# Design review: a nanobody against a FeoA-like protein

Target, a bacterial ferrous iron transporter FeoA-like domain-containing protein: MHNREDIIPLAELRAGQKARVIYTSVYGRGLLQHLADMGISEGSEIEVIAPGRPGPFLIEIKNTSLAIGQGIANKIMVDQKV

Starting nanobody (VHH), numbered sequentially like the target: QVQLQESGGGLVQAGGSLRLSCAASGSIPSKIIEGWYRQAPGKQRELVAHSPSGGKTEYADSVKGRFTISRDNAKNTVYLQMNSLKPEDTAVYYCNADVILADDLAIAYWGQGTQVTVSS

Modelled complex:
């Protein structure tokens, strides 16, 4: 799963698209823990609500809506074949 | 935690005005970003206006100069004044509050939405 050629940054998805988290390249134990606590971990399914520009990157994961920065969205790597 | 209730939507003629209200209740943290989004049928949800605490208010280009976001802190209520309405403004309008957890990470809370319909 981790070496498939169709793994792309979450930030490249458009509204309504769904994807599964493959890995993250986020630095910092605090931020990693926040993401995991919100359900962003390997295998999690994410739906994009709005890709931002303007505004934050909006996603839904499980029953939680999150607003994340574009930098974070670029570091969450997903497979959209879910 | 944060509960949001919109009101003030309805049917209005083009050129008219509406004022949307969003009352916030529950455990309201001091570090939030409040705003309004809208979604028309078949379109993606888009930012209309947001007002970060201690930051600069931003508007979508399509509404700039016509819409104004404001806040009554005593009532924990955010408003969207919509003037010079156009049929293109027809959408469900959602109140939004982003509760800041960390740099560039927030939990987004939403109201249930209020329909605005602008007839020509």
């Amino acid at each position: 799963m981790h070496n498939r050629e169709d793994i792309i940054p979450l930030a490249e998805l458009r509204a309504g698209q769904k994807a599964r988290v493959i890995y993250t390249s986020v630095y910092g134990r605090g931020l990693l823990q926040h993401l995991a606590d919100m359900g962003i971990s390997e295998g999690s399914e994410i739906e994009v609500i709005a890709p931002g520009r303007p505004g934050p990157f909006l996603i839904e994961i499980k029953n939680t809506s999150l607003a994340i920065g574009q930098g974070i969205a670029n570091k969450i790597m997903v497979d959209q074949k879910v | 935690q944060v509960q949001l209730q919109e009101s003030g939507g309805g049917l209005v003629q083009a050129g008219g005005s509406l004022r949307l209200s969003c009352a916030a209740s529950g455990s309201i943290p001091s570090k939030i970003i409040e705003g309004w989004y809208r979604q028309a049928p078949g379109k993606q949800r888009e930012l209309v206006a947001h007002s970060p605490s201690g930051g600069k208010t931003e508007y979508a280009d399509s509404v700039k100069g016509r819409f104004t976001i404001s806040r009554d802190n005593a009532k924990n209520t955010v408003y969207l004044q919509m003037n010079s309405l156009k049929p293109e403004d027809t959408a469900v309008y959602y109140c939004n509050a982003d509760v800041i957890l960390a740099d560039d990470l927030a939990i987004a809370y939403w109201g249930q939405g209020t329909q605005v319909t602008v007839s020509s």

The site combined a target strand (T64 to I68) with a largely hydrophobic helical patch (L31, H34, L35, M38). The binder's CDR3 lay along the strand, with backbone hydrogen bonds from D104, A106 and A108 to target G69, A67 and S65, respectively. Binder L101, L105 and I107 covered the patch, while framework residues met target A15, P54 and L58.

All structures and mutation effects were inferred from computational predictions, not measured.

## D98K/A106V

Upon D98K/A106V, the complex was predicted to form far less readily. Binder D98 had grazed target P56 and A67, and A106 had paired with A67. The mutant could not be placed reliably, so crowding against the strand was only a possible cause. The starting sequence remained the working design.

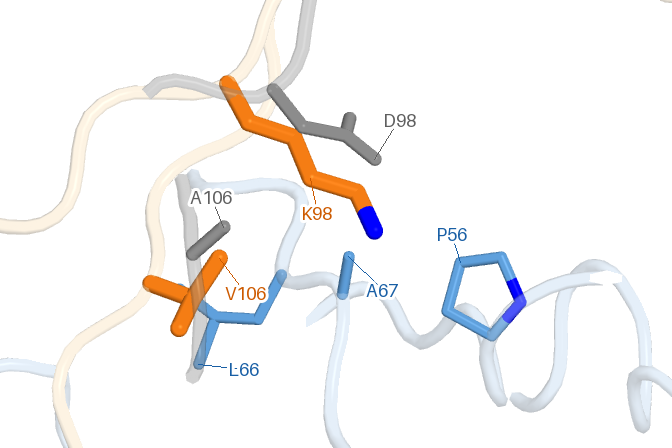
D98K/A106V overlaid on the earlier pose, with old side chains gray, new ones orange, and target P56, L66 and A67 blue. Throughout, dashed lines are the polar contacts of just the one model drawn; the description keeps to bonds found in a majority of the models.

## E34M/A108V

The computed verdict on E34M/A108V was an improved binder. V108 kept the backbone bond to target S65 and extended its packing to L66 and A67, while binder W110 gained a hydrogen bond to S65. Binder position 34 made no stable contact either way, so valine's fuller fit was the likelier explanation, though it was not tested alone. Both mutations were kept.

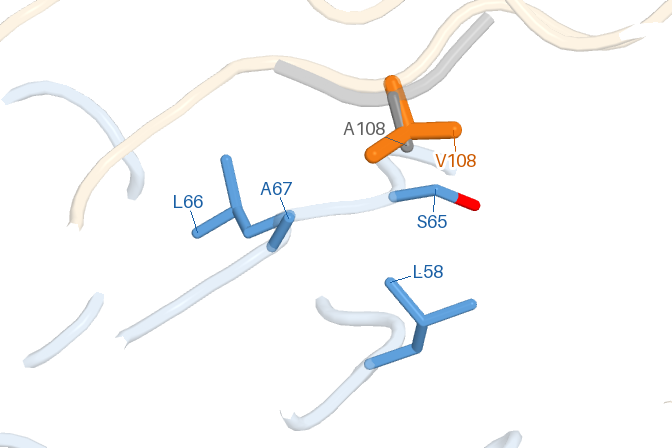
A108V beside target L58, S65, L66 and A67.

## I33E/D104G

After I33E/D104G, the binder was expected to bind tighter. G104 retained the backbone bond to target G69 but gave up packing against G69 and I72, and binder position 33 stayed out of steady contact. No new contact explained the gain, though glycine may have eased the loop's turn. Both mutations entered the working design.

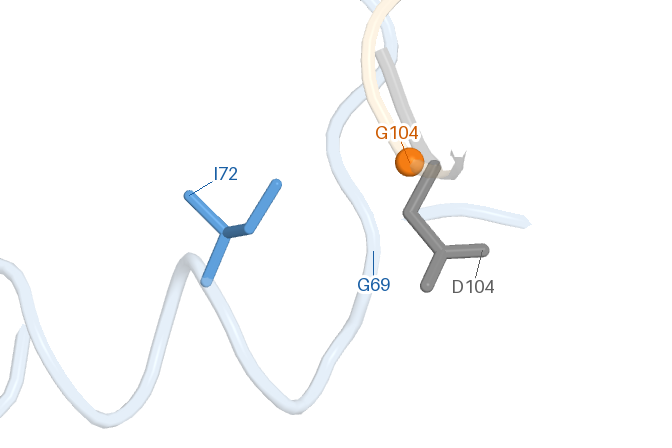
D104G beside target G69 and I72.

## D98I/V108R

Introducing D98I/V108R greatly decreased predicted affinity and left no dependable pose. Binder V108 had rested against target S65, L66 and A67, where a long, charged arginine may not have fitted. A cost from the lightly contacting position 98 could not be excluded. Neither mutation was kept.

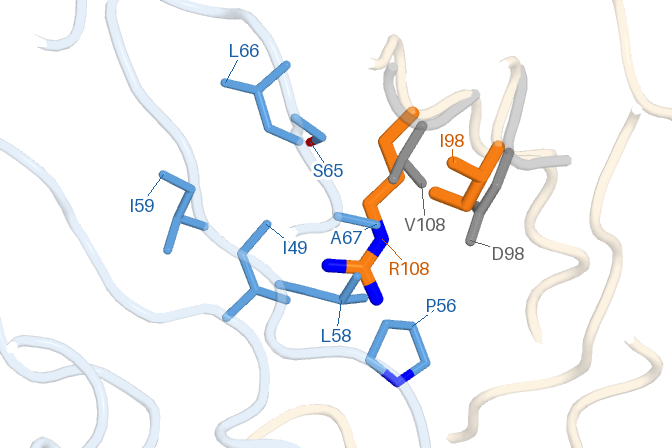
D98I/V108R overlaid on the earlier pose, near target P56, L58 and S65 to A67.

## L101H/D103F

With L101H/D103F, the modelled complex formed much less readily. H101 only brushed target M38, against which leucine had packed. F103 reached target G30, L31 and H34, and binder L105 added contacts with M38 and I68, but binder G104 lost its backbone bond to G69. The extra packing apparently could not repay those losses, and the mutant was dropped.

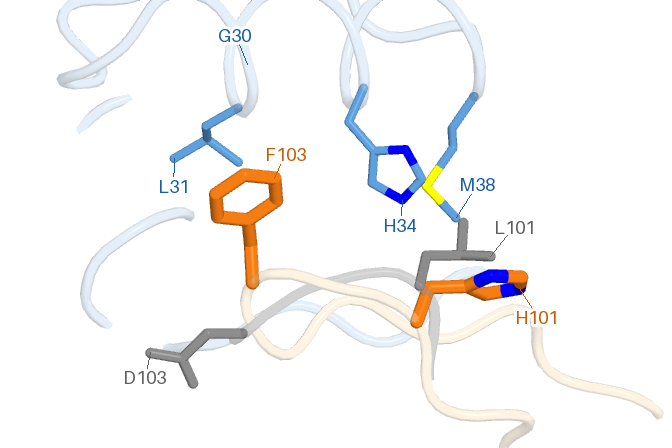
L101H/D103F beside target G30, L31, H34 and M38.

## L105I/A106Q

The prediction for L105I/A106Q was a severely impaired binder, with no trustworthy pose. Binder L105 had sat against target H34 and L35 while A106 paired with target A67. Branching near the backbone at 105 or added length at 106 could have disturbed this arrangement. The working design was unchanged.

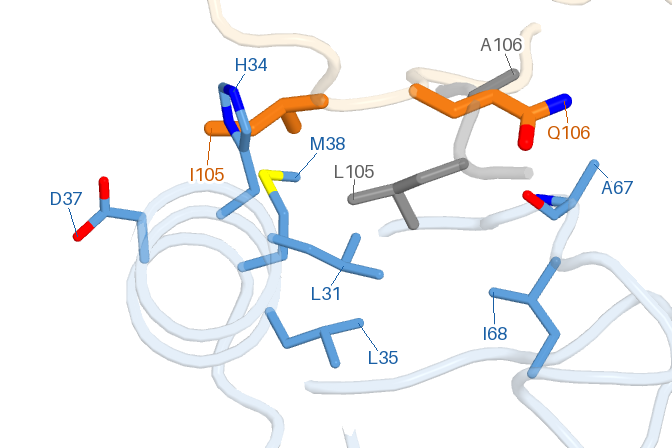
L105I/A106Q overlaid on the earlier pose, near target H34, L35, M38 and A67.

## E58G/Y59N

After E58G/Y59N in CDR2, the binder was predicted to bind more loosely. Binder E58 had packed against target P54 and hydrogen-bonded to the G55 backbone, and Y59 had grazed P54. Neither replacement held a contact, and binder H50 lost its packing against target P56. This suggested that CDR2 supplied a useful second grip, and both original residues stayed.

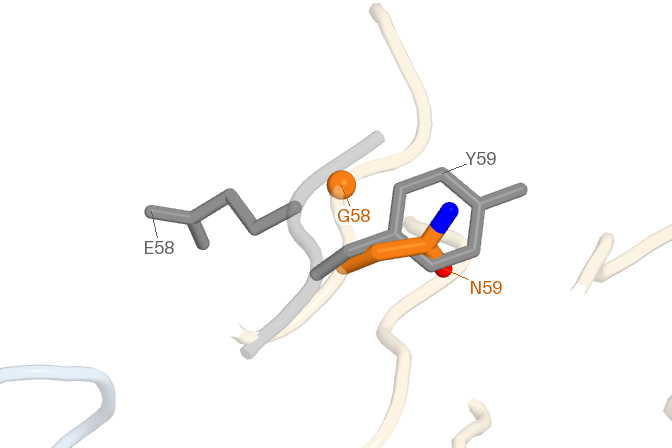
E58G/Y59N with the old binder overlaid on the new pose and no target residue near enough to draw.

## L101Y/A106I

Introducing L101Y/A106I sharply lowered computed affinity, and the binding geometry became uncertain. Both mutations enlarged residues at the interface: L101 had lain against target M38, and A106 had paired with target A67. Either might have been too bulky, and neither was carried forward.

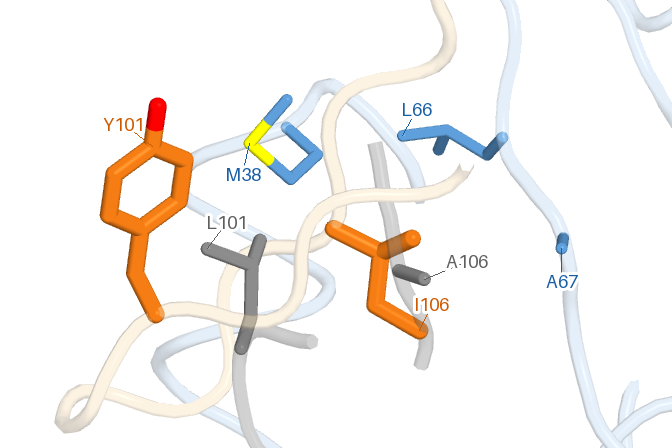
L101Y/A106I overlaid on the earlier pose, near target M38, L66 and A67.

## H50F/I107V

Upon H50F/I107V, the complex was predicted to form about as readily. F50 met target P56 as histidine had, and V107 preserved the contact with target M38. Exchanging one ring for another and trimming an aliphatic side chain seemed to conserve the packing. The working design kept H50 and I107.

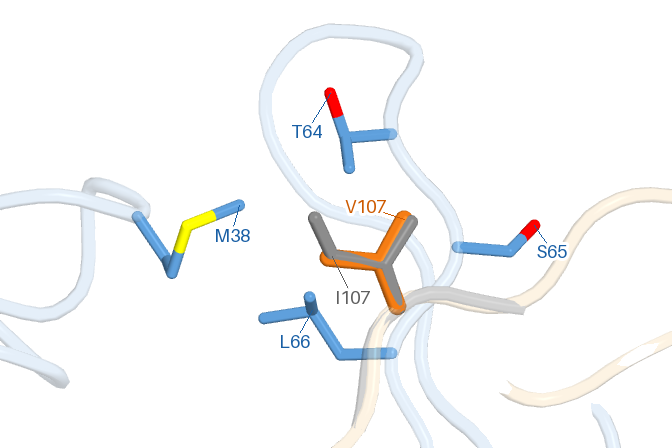
I107V beside target M38, T64, S65 and L66.

## L101D/D103N

L101D/D103N was modelled as a greatly impaired binder, without a reliable pose. Binder D103 had only skimmed target I72, whereas L101 had covered target M38. A short, charged aspartate beside that methionine was therefore the more plausible problem. Both mutations were discarded.

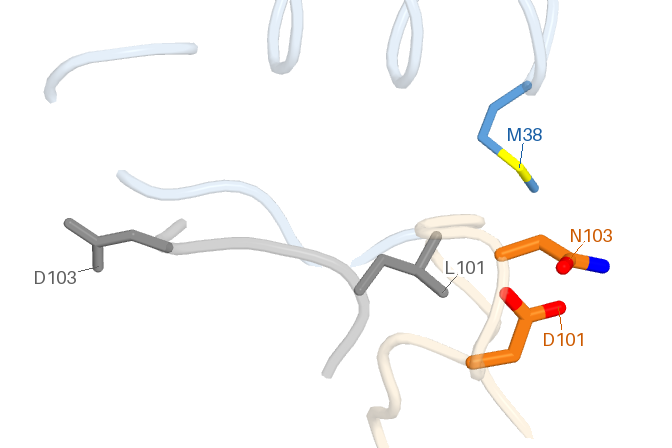
L101D/D103N overlaid on the earlier pose, near target M38.

## G104Q/I107L

After G104Q/I107L, the binder was expected to bind much as before. Q104 held the backbone bond to target G69 and added packing against G69 and I72, while L107 made only glancing contacts with target M38 and T64 to L66. The changes may have offset each other, or each mattered little. Neither was adopted.

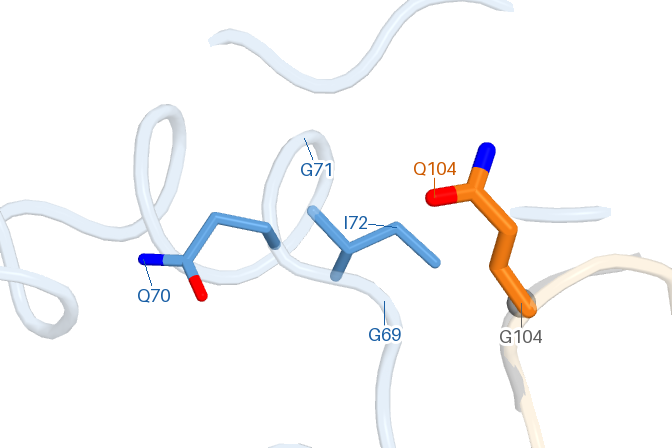
G104Q beside target G69, Q70, G71 and I72.

## H50M/E58D

Introducing H50M/E58D greatly reduced predicted affinity. M50 lost histidine's contact with target P56. D58 merely grazed target G55, without glutamate's hydrogen bond or its packing against P54. Because aspartate kept the charge, reach at 58 and ring shape at 50 were the likely concerns. The working design stood.

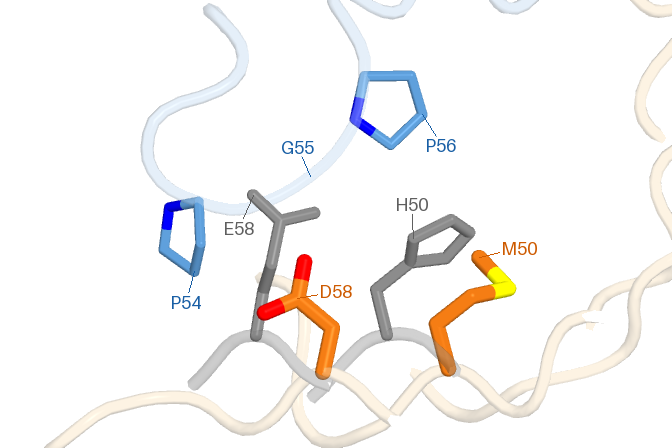
H50M/E58D beside target P54, G55 and P56.

## E58D/L105D

With E58D/L105D, the computed complex formed far less readily and had no credible pose. The mutant shortened the side chain that had reached target G55 and put a charge where leucine had met target H34 and L35. Burying a carboxylate is generally costly, which may have compounded the lost reach. Neither mutation was retained.

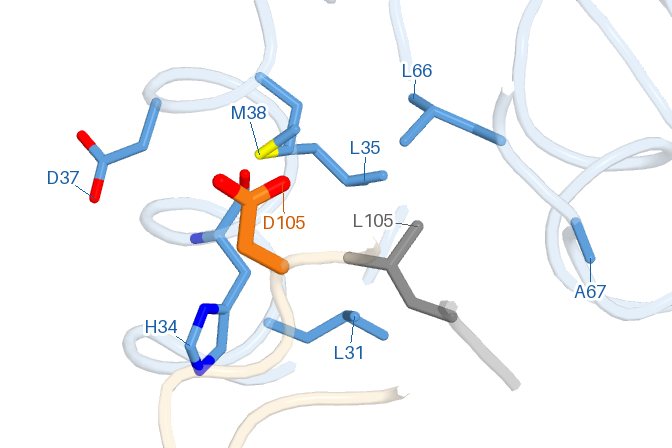
L105D overlaid on the earlier pose, near target L31, H34, L35, D37 and M38.

## I107L/V108Y

The predicted verdict on I107L/V108Y was a much poorer binder, whose placement was unresolved. I107L had been tolerated alongside G104Q, so suspicion fell on the tyrosine. Its ring probably exceeded the space valine had occupied against target S65 to A67. The mutant was set aside.

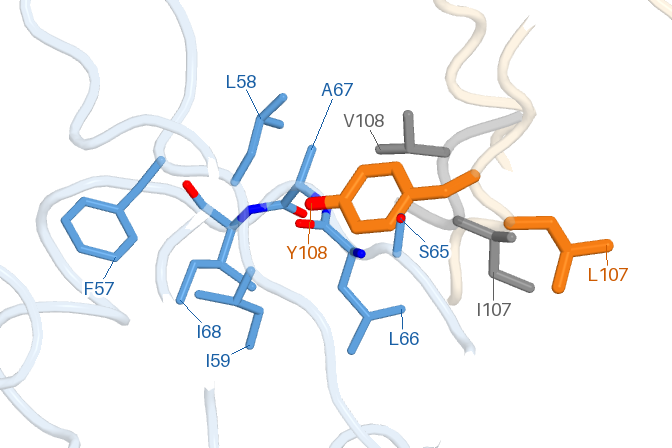
I107L/V108Y overlaid on the earlier pose, near target L58 and S65 to I68.

## L101E/L105F

After L101E/L105F, modelled binding was looser. E101 lost the contact with target M38 and only brushed H34. F105 kept target L35 but exchanged H34 for M38, L66 and I68. The patch thus seemed able to house a ring, although the pair was a net loss and both leucines stayed.

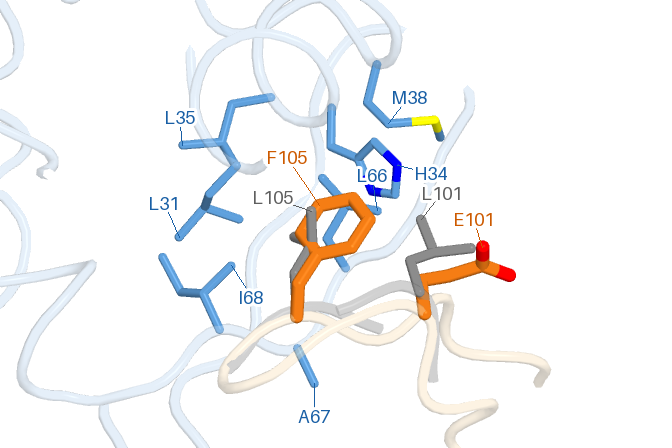
L101E/L105F beside target H34, L35, M38, L66 and I68.

## D98V/A106S

Introducing D98V/A106S increased predicted affinity. V98 touched target A67 only lightly, and S106 kept the backbone bond to it. Elsewhere, binder A102 gained packing against target H34, L105 added target L66, and I107 moved from target M38 to T64. Removing a charge while keeping 106 small may have let CDR3 settle differently. This mutant became the working design.

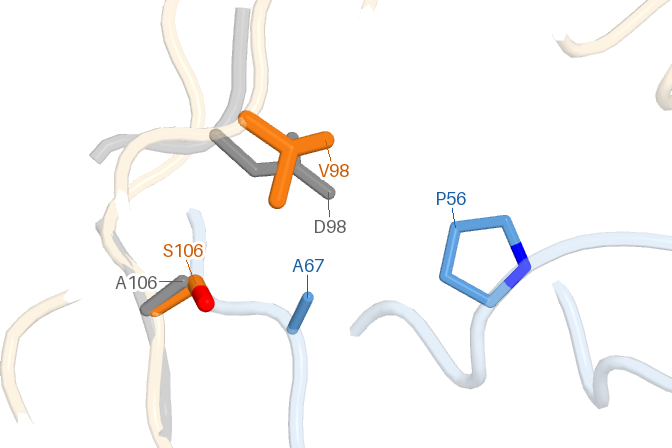
D98V/A106S beside target P56 and A67.

## H50N/G104I

Upon H50N/G104I, the complex was expected to form less readily. N50 only skimmed target G55 and P56, where histidine had packed against the proline. I104 reached target L31 and I72 but lost the backbone bond to G69, perhaps because a branched residue suited the turn poorly. Neither mutation was kept.

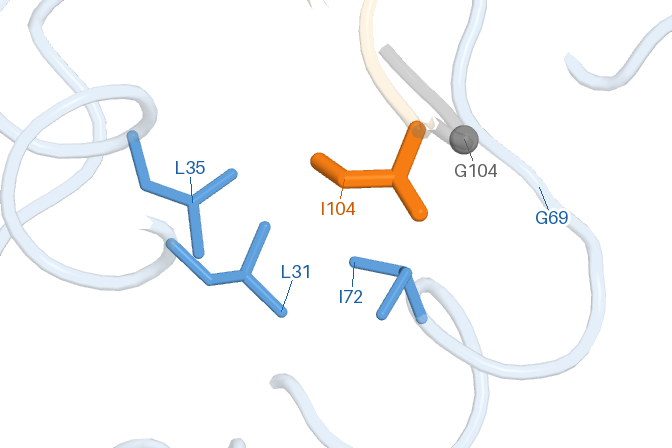
G104I beside target L31, L35, G69 and I72.

## L105M/S106V

L105M/S106V was predicted to be a badly impaired binder, with no dependable pose. Binder L105 had fitted against target H34, L35 and L66, and S106 had paired with target A67. Valine at 106 again accompanied a large loss, consistent with limited room, though methionine may have contributed. The working design was retained.

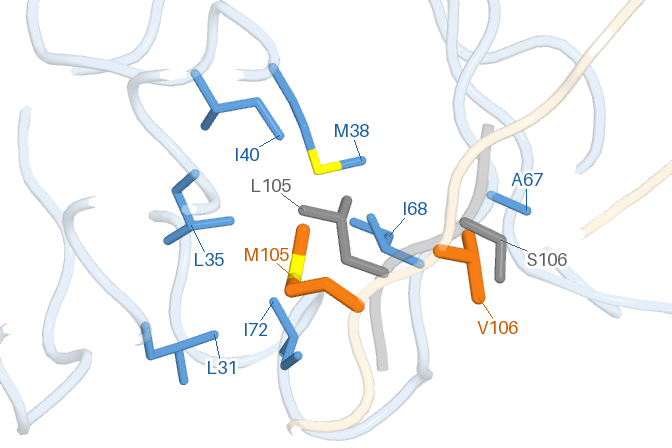
L105M/S106V near target L31, L35, M38, A67 and I68.

## The resulting design

The best design combined I33E/E34M/D98V/D104G/A106S/A108V. It was predicted to bind far better than the starting nanobody, with a confidently modelled interface.

Final sequence: QVQLQESGGGLVQAGGSLRLSCAASGSIPSKIEMGWYRQAPGKQRELVAHSPSGGKTEYADSVKGRFTISRDNAKNTVYLQMNSLKPEDTAVYYCNAVVILADGLSIVYWGQGTQVTVSS

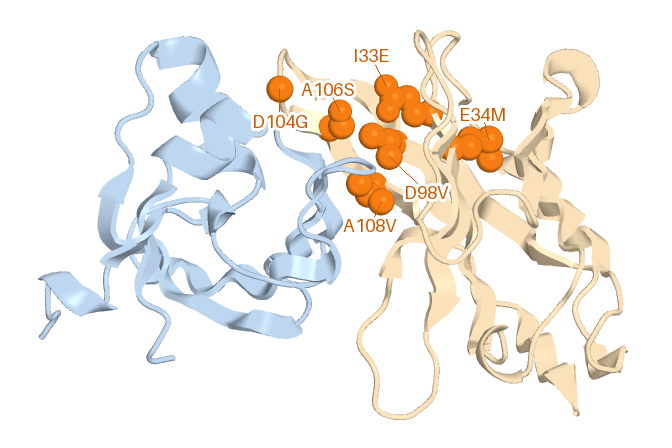
The final complex, with the target pale blue, the binder pale orange and the mutated side chains as orange spheres.

## What this target wants

The predictions favored a CDR3 paired along the target strand, with backbone bonds from binder 104, 106 and 108 to target G69, A67 and S65. Glycine or glutamine suited 104, a small serine or alanine suited 106, and valine suited 108. Leucines at binder 101 and 105 were favored against the helical patch, while 107 accepted several aliphatic side chains.

Outside CDR3, the models favored a ring at binder 50 against target P56, and glutamate at binder 58 reaching target P54 and G55. Framework Y37, Q44, L47 and W110 also carried contacts but were never varied.

The predictions argued against larger or branched residues at 106, long or aromatic ones at 108, charges at 101 or 105, shortening binder E58, and trading the bond to target G69 for extra packing. Because mutations came in pairs, each single-position preference remained an inference.